Student: What surface does this minibinder cover on Bartonella phage tail protein E?

The target sequence is: MTVQTSITHKLLIPVIFEGKEHTTITLQRPKTKDVQAIDKKEGIEQTIAMITRLSEWPHEAVGELDINDLASIGEILESFIKRRDTSTGKPPQNS

The starting binder is: QALFFRSPERVRRQMDYFIGLMREAKRAGDEEMVRALARLASFYLRLYNEALKEEFERRARRIQ

This is the structural model for those sequences.
């Protein structure tokens, strides 16, 4: 299995919800339905909604994420999108 | 190959939103916030560029 279906991110700032401190968040590879569900939202609300769907965290808990953790999560989501790019920015340099 | 956002117009709105927040953080002198928001804006900029490229290629095929 060469396709990674989820990625776990260690949070800079833990989030407490449901009586427990969460130090990691696991993000699932998005499906078309996930993208469709958040397509009409805008701004930070869209970002929160996507993470809510992909992490299965409560919406309120996602809203408590530190902004730096949110930025890191965005970069993780980008990696899912560019996974199969045959002409990556990776230099074909050398030899 | 479903893009994270399918409409360049909507992705651009996301990009502009975070650029706006970044400008506000810069005016407030919050350098840490500026850096975090710049990372988010960069994410949406890259999505926007992908969406534009796809749209341009689709348009080019229709003209041909």
């Amino acid at each position: 299995m060469t396709v990674q279906t989820s990625i776990t991110h260690k949070l800079l700032i833990p989030v407490i919800f449901e009586g427990k401190e969460h130090t990691t968040i696991t993000l699932q590879r998005p499906k078309t339905k996930d993208v469709q569900a958040i397509d009409k939202k805008e701004g930070i609300e869209q970002t929160i909604a996507m993470i809510t769907r992909l992490s299965e965290w409560p919406h309120e808990a996602v809203g408590e994420l530190d902004i730096n953790d949110l930025a890191s999560i965005g970069e993780i989501l980008e990696s899912f999108i560019k996974r199969r790019d045959t002409s990556t920015g990776k230099p074909p340099q050398n030899s | 190959q479903a893009l994270f956002f399918r409409s360049p117009e909507r992705v651009r709105r996301q990009m502009d939103y975070f650029i706006g927040l970044m400008r506000e953080a810069k005016r407030a002198g919050d350098e840490e916030m500026v850096r975090a928001l710049a990372r988010l804006a960069s994410f949406y900029l890259r999505l926007y560029n992908e969406a534009l490229k796809e749209e341009f290629e689709r348009r080019a095929r229709r003209i041909q």

Tutor: It covers a mostly helical patch, with nonpolar target residues such as I44, I67 and L70 alongside the acidic D39, E42, E75 and E78. The 64-residue binder meets it with an N-terminal loop and two helices. Every structure and outcome here comes from computation, not from an assay. Each trial is compared with the parent, the best design so far.

Student: Tell me whether F4I/F5V leaves binding better or worse than in the starting design.

Tutor: Far worse, by prediction. In the binder's loop, F4 rests against target P30, M50, L77 and I81, while F5 grazes target V35. Smaller side chains may fill this greasy patch poorly, but the variant has no reliable placement to check that against.

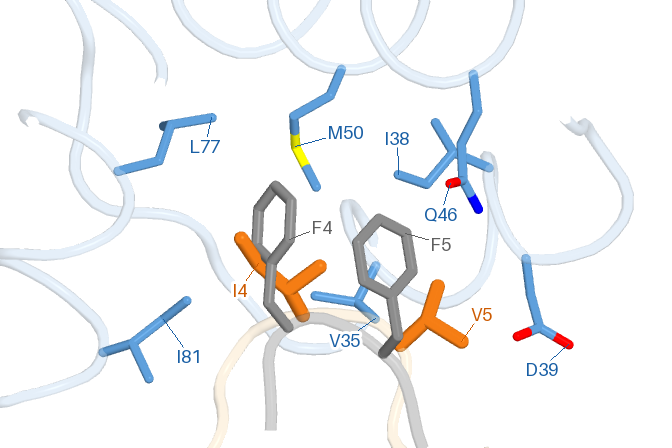
F4I/F5V near target V35, M50, L77 and I81, with old side chains gray, new ones orange and target residues blue. Throughout, dashed lines are the polar contacts of just the one model drawn; the discussion ignores those that don't recur across predictions.

Student: Does L37I/R46W undermine what the parent already does well?

Tutor: Yes, it is predicted to undermine it severely. On binder helix 2, L37 touches target I67 and R46 forms a salt bridge with target E78. Tryptophan cannot keep that charge pair, and isoleucine branches closer to the backbone than leucine. Either could matter, and the new pose is uncertain.

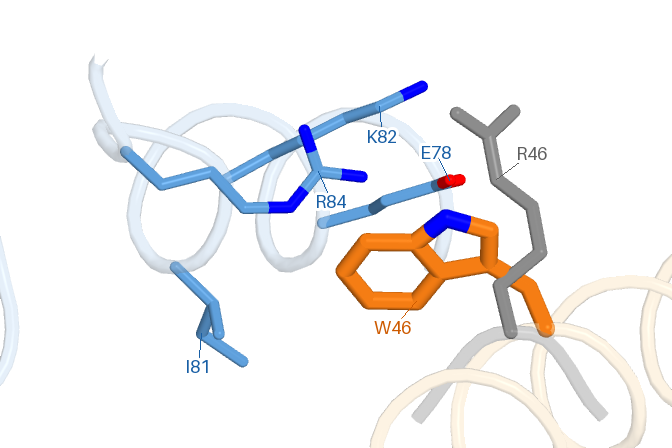
R46W beside target E78, I81 and K82.

Student: Would you expect F4W/F5I to help the binder engage?

Tutor: No, it is expected to hinder engagement. Tryptophan may be too bulky for the place F4 occupies by target M50 and L77. With position 5 also changing and no dependable pose, that remains a guess.

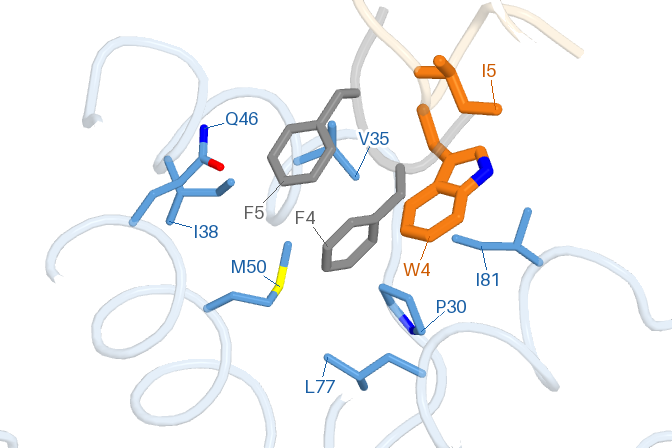
F4W/F5I laid onto the parent's pose, near target P30, V35, M50 and L77.

Student: Is binding lost with A2S/Y17R?

Tutor: Yes, predicted binding declines. Binder A2, in the loop, has no steady contact, whereas Y17 on helix 1 lies over target G43 and I44. A flexible, charged arginine may cover them less well than a flat ring, though its placement is unresolved.

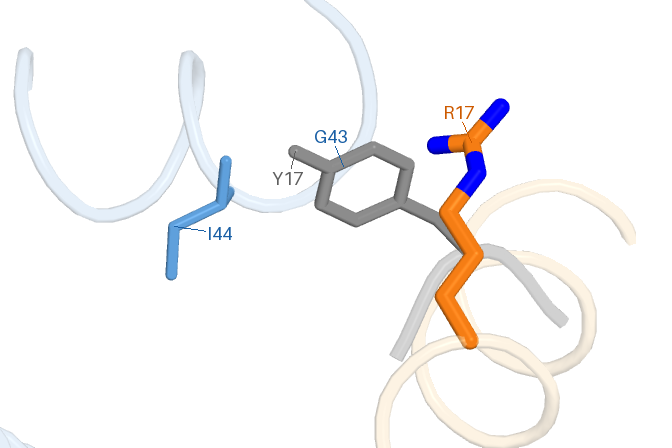
Y17R beside target G43 and I44.

Student: Is binding better or worse with R13H/A36L?

Tutor: Much worse in the prediction, with no clear pose. R13 on binder helix 1 pairs with target E42, and A36 on helix 2 sits against target I67 and N68. Leucine could crowd a spot that suits alanine's single methyl group, but this trial cannot separate the changes.

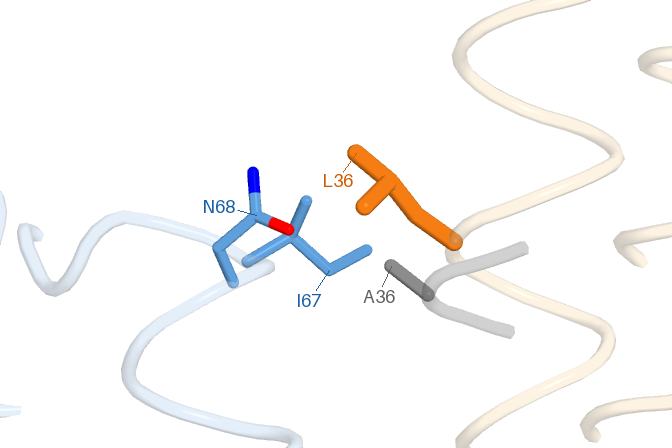
A36L beside target I67 and N68.

Student: Does F5I/Y17F undercut the parent?

Tutor: Yes, predicted binding drops sharply. The binder gives up the ring that brushes target V35 and the hydroxyl of the tyrosine over target G43 and I44. Those contacts do not explain so large a drop, and the variant cannot be placed reliably.

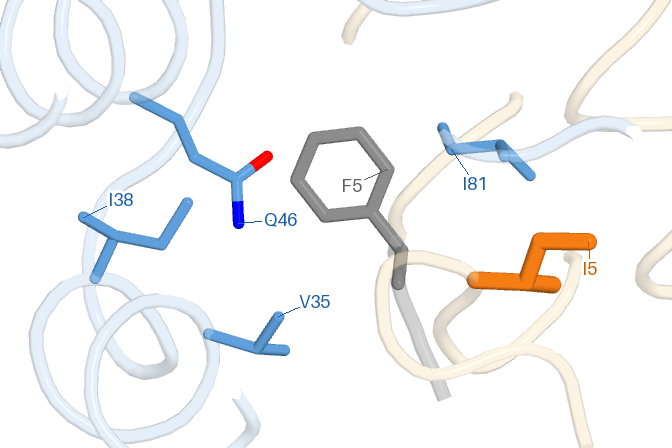
F5I near target V35, I38, Q46 and I81.

Student: Should L40M/A51S help engagement?

Tutor: No, modelled engagement is weaker. Both sit on binder helix 2, where L40 nestles against target I67, L70 and A71, and A51 has no steady partner. Unbranched methionine perhaps fits that nonpolar spot less snugly, although no trustworthy pose shows it.

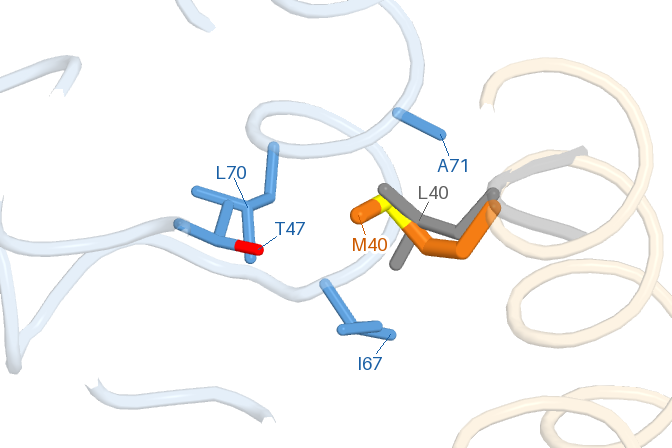
L40M among target T47, I67, L70 and A71.

Student: Does R13E/F18L cost any binding?

Tutor: Yes, computed binding falls. On binder helix 1, glutamate would put a like charge where R13 pairs with target E42, and leucine offers target I44 less surface than F18 does. Both are plausible causes, but the new contacts are unknown.

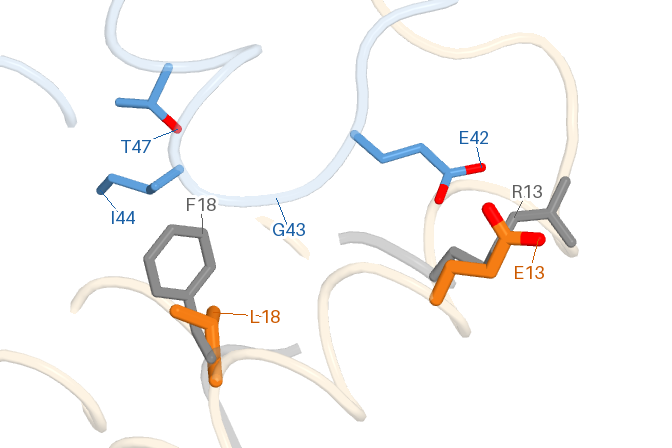
R13E/F18L laid onto the parent's pose, near target E42, G43, I44 and T47.

Student: Tell me how R6A/R39A compares with the parent.

Tutor: It is predicted to bind far worse, with no settled pose. Binder R6, in the loop, only skims target D39. R39 on helix 2 does more: it lies against target A71, hydrogen-bonds to S72 and forms a salt bridge with E75. Alanine can make neither polar link, so I suspect position 39.

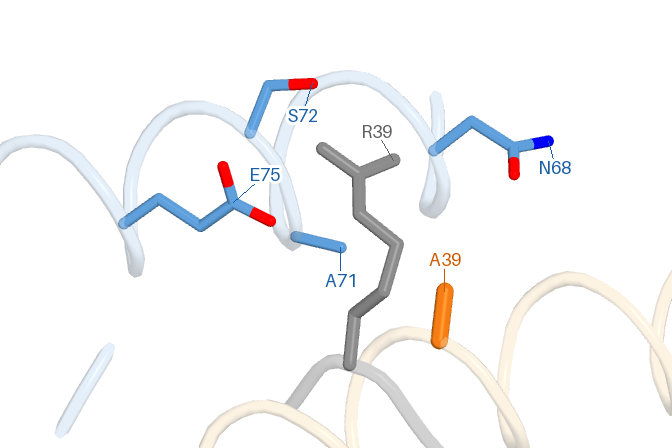
R39A near target A71, S72 and E75.

Student: Does G20R/F43M undermine the parent's hold?

Tutor: No, it builds on it, with a large predicted gain, and becomes the new parent. Position 20 on binder helix 1 has no steady contact before or after. On helix 2, M43 touches target G74 and E78, just as F43 does.

Elsewhere, binder L3 gains target V35, binder L47 gains target E78, binder F4 trades target I81 for Q46, and binder L40 loses target I67. Flexible methionine may let the helix settle differently, but neither change is tried alone.

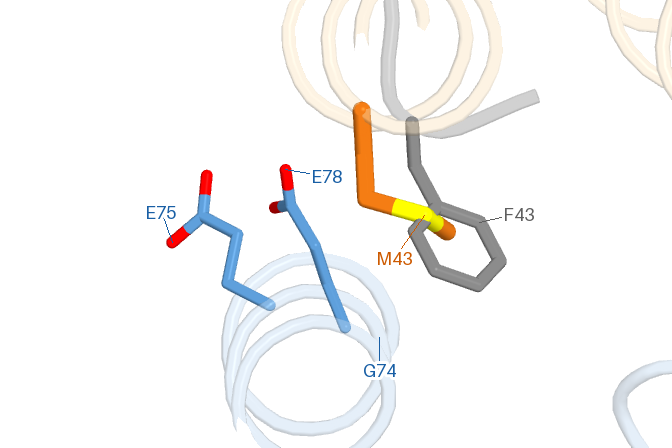
F43M beside target G74, E75 and E78.

Student: Would you expect F4Y/R39L to help this new parent?

Tutor: No, it is expected to hinder it badly. Tyrosine adds a hydroxyl to the binder ring touching target Q46, and leucine cannot reproduce R39's bonds to target S72 and E75. The pose is doubtful, but the result fits a need for those bonds.

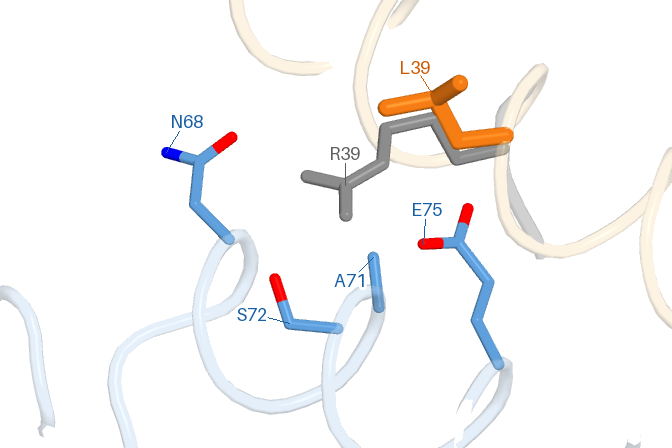
R39L laid onto the parent's pose, near target A71, S72 and E75.

Student: Is binding lost with E32K/R46I?

Tutor: Yes, predicted binding declines steeply. On binder helix 2, E32 hydrogen-bonds to target N68, and R46 pairs with target E78 while lying near the like-charged K82. Isoleucine would remove the attraction along with any repulsion. The charge reversal at 32 could also hurt, and there is no firm pose to consult.

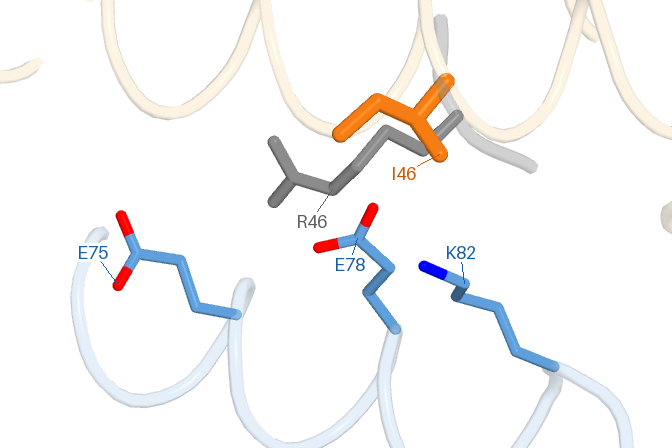
R46I near target E75, E78 and K82.

Student: Does R13Y/I63L leave binding better or worse?

Tutor: Neither; predicted binding is about equal, so the parent stays. Binder Y13 leans on target E42 in place of the salt bridge, and position 63, late in helix 2, has no steady contact either way. That bridge therefore seems replaceable.

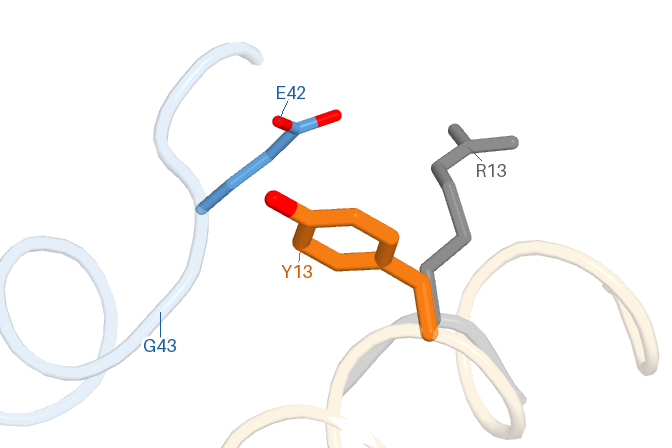
R13Y beside target E42 and G43.

Student: Does Y17D/F56M weaken what the parent has?

Tutor: Yes, the prediction is worse. Binder D17 keeps target G43 but no longer reaches I44, probably because aspartate is short and poorly suited to a nonpolar neighbour. Position 56 on helix 2 has no steady partner in either design. Binder R10 gains a salt bridge to target E42, while binder R46 loses its packing against target E78.

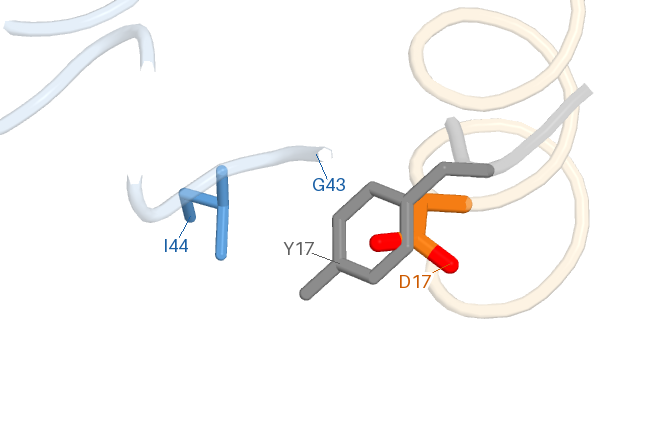
Y17D beside target G43 and I44.

Student: Might Q1L/R46N help the binder engage?

Tutor: No, computed engagement is much poorer. Binder N46 still touches target E78, but a neutral hydrogen bond replaces the salt bridge, suggesting that charge matters here. The loop could also be responsible: binder positions 1, 3 and 4 lose target Q36, V35 and Q46 respectively, the first only a faint contact. Binder R39 adds packing against target E75.

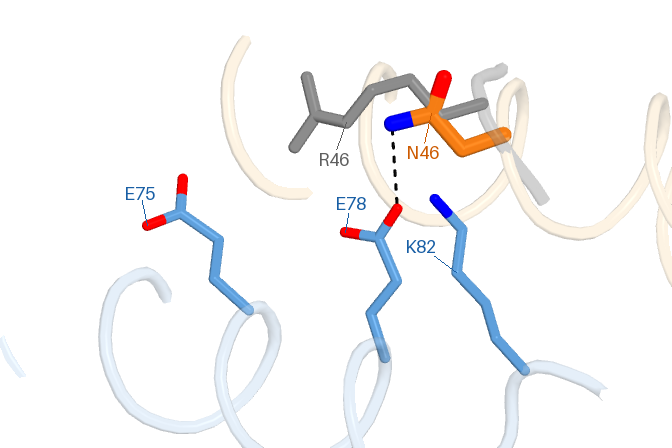
R46N near target E75, E78 and K82.

Student: Is any binding given up with F4L/M33K?

Tutor: No, predicted binding is gained, and both changes carry forward. In the binder's loop, L4 reaches target V35 and I38 as well as the Q46 that F4 touches. On helix 2, K33 only brushes target I67, where M33 packs against it. Leucine's added nonpolar contact is the likelier benefit, though it is not isolated.

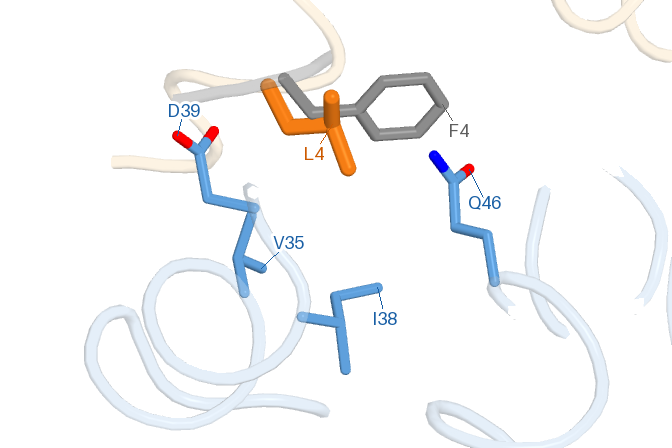
F4L among target V35, I38 and Q46.

Student: Tell me whether R10W/R39K binds better or worse than that parent.

Tutor: Far worse, as modelled, and without a credible pose. R10 on binder helix 1 forms a salt bridge with target D39 and hydrogen-bonds to the backbone of D39 and K41, a network tryptophan is unlikely to match. Lysine keeps the charge at binder position 39, but may not span target S72 and E75 as arginine's broad tip does.

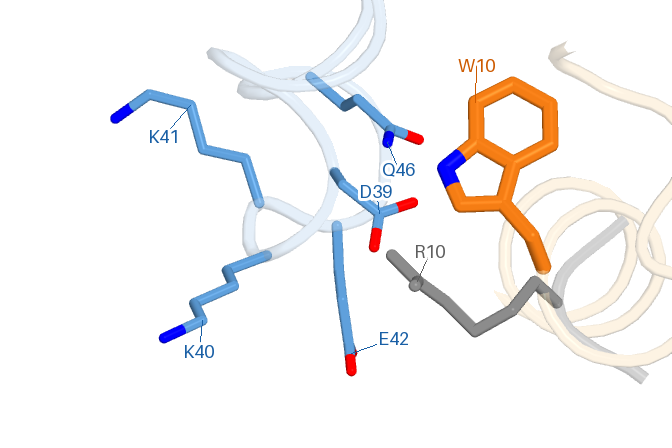
R10W beside target D39, K40, K41 and E42.

Student: Does F18T/L40V undermine the parent?

Tutor: Yes, heavily, according to the prediction. Binder F18 covers target I44, and binder L40 meets target L70 and A71. Both replacements are shorter and less favourable in helices, so packing and helix stability may suffer, though the bound arrangement is unclear.

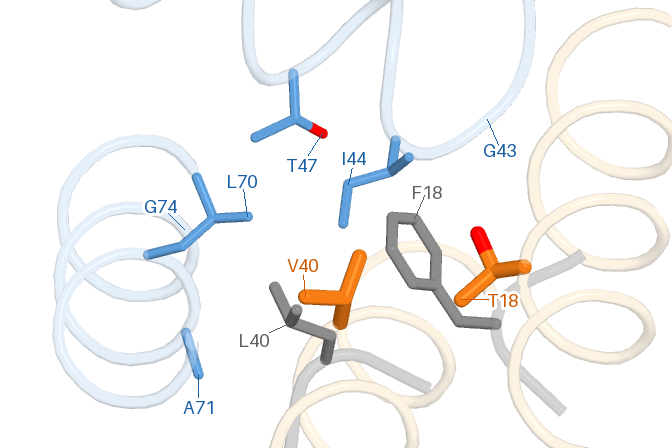
F18T/L40V near target I44, T47, L70 and A71.

Student: Which design comes out best overall?

Tutor: The one carrying F4L/G20R/M33K/F43M. It is predicted to bind far better than the start, with a confidently modelled interface.

Its sequence is: QALLFRSPERVRRQMDYFIRLMREAKRAGDEEKVRALARLASMYLRLYNEALKEEFERRARRIQ

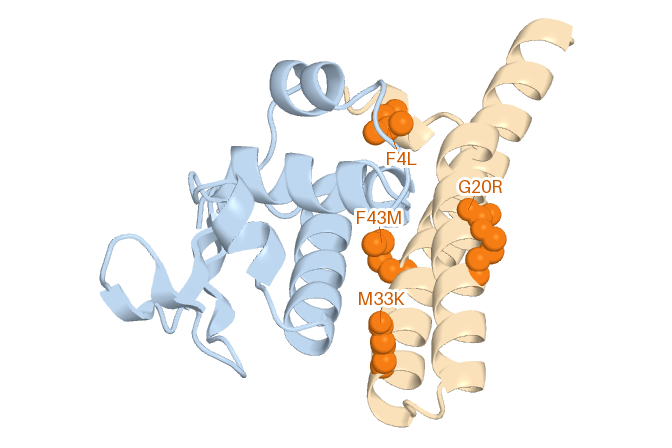
The whole final complex, with the target pale blue, the binder pale orange and the F4L/G20R/M33K/F43M side chains as orange spheres.

Student: What does this target want from a binder?

Tutor: The predictions favor nonpolar packing accompanied by arginines facing the target's acids. Binder R10, R39 and R46 pair with target D39, E75 and E78 respectively, while position 13 also accepts tyrosine.

In the binder's loop, they favor L4 and F5, together covering target V35, I38, M50 and I81. On helix 1, they favor aromatic Y17 and F18 over target I44, and on helix 2, small A36 by target I67, L40 by target L70 and flexible M43 over target G74. Binder Q14 hydrogen-bonds to target G43 and Q46, and binder L47 and E50 meet target K82, but none of these three is varied.

The predictions argue against replacing those three arginines, shrinking binder positions 18 or 40, enlarging 36 or exchanging Y17, even for phenylalanine. Because the changes all come in pairs, each single-position preference remains an inference.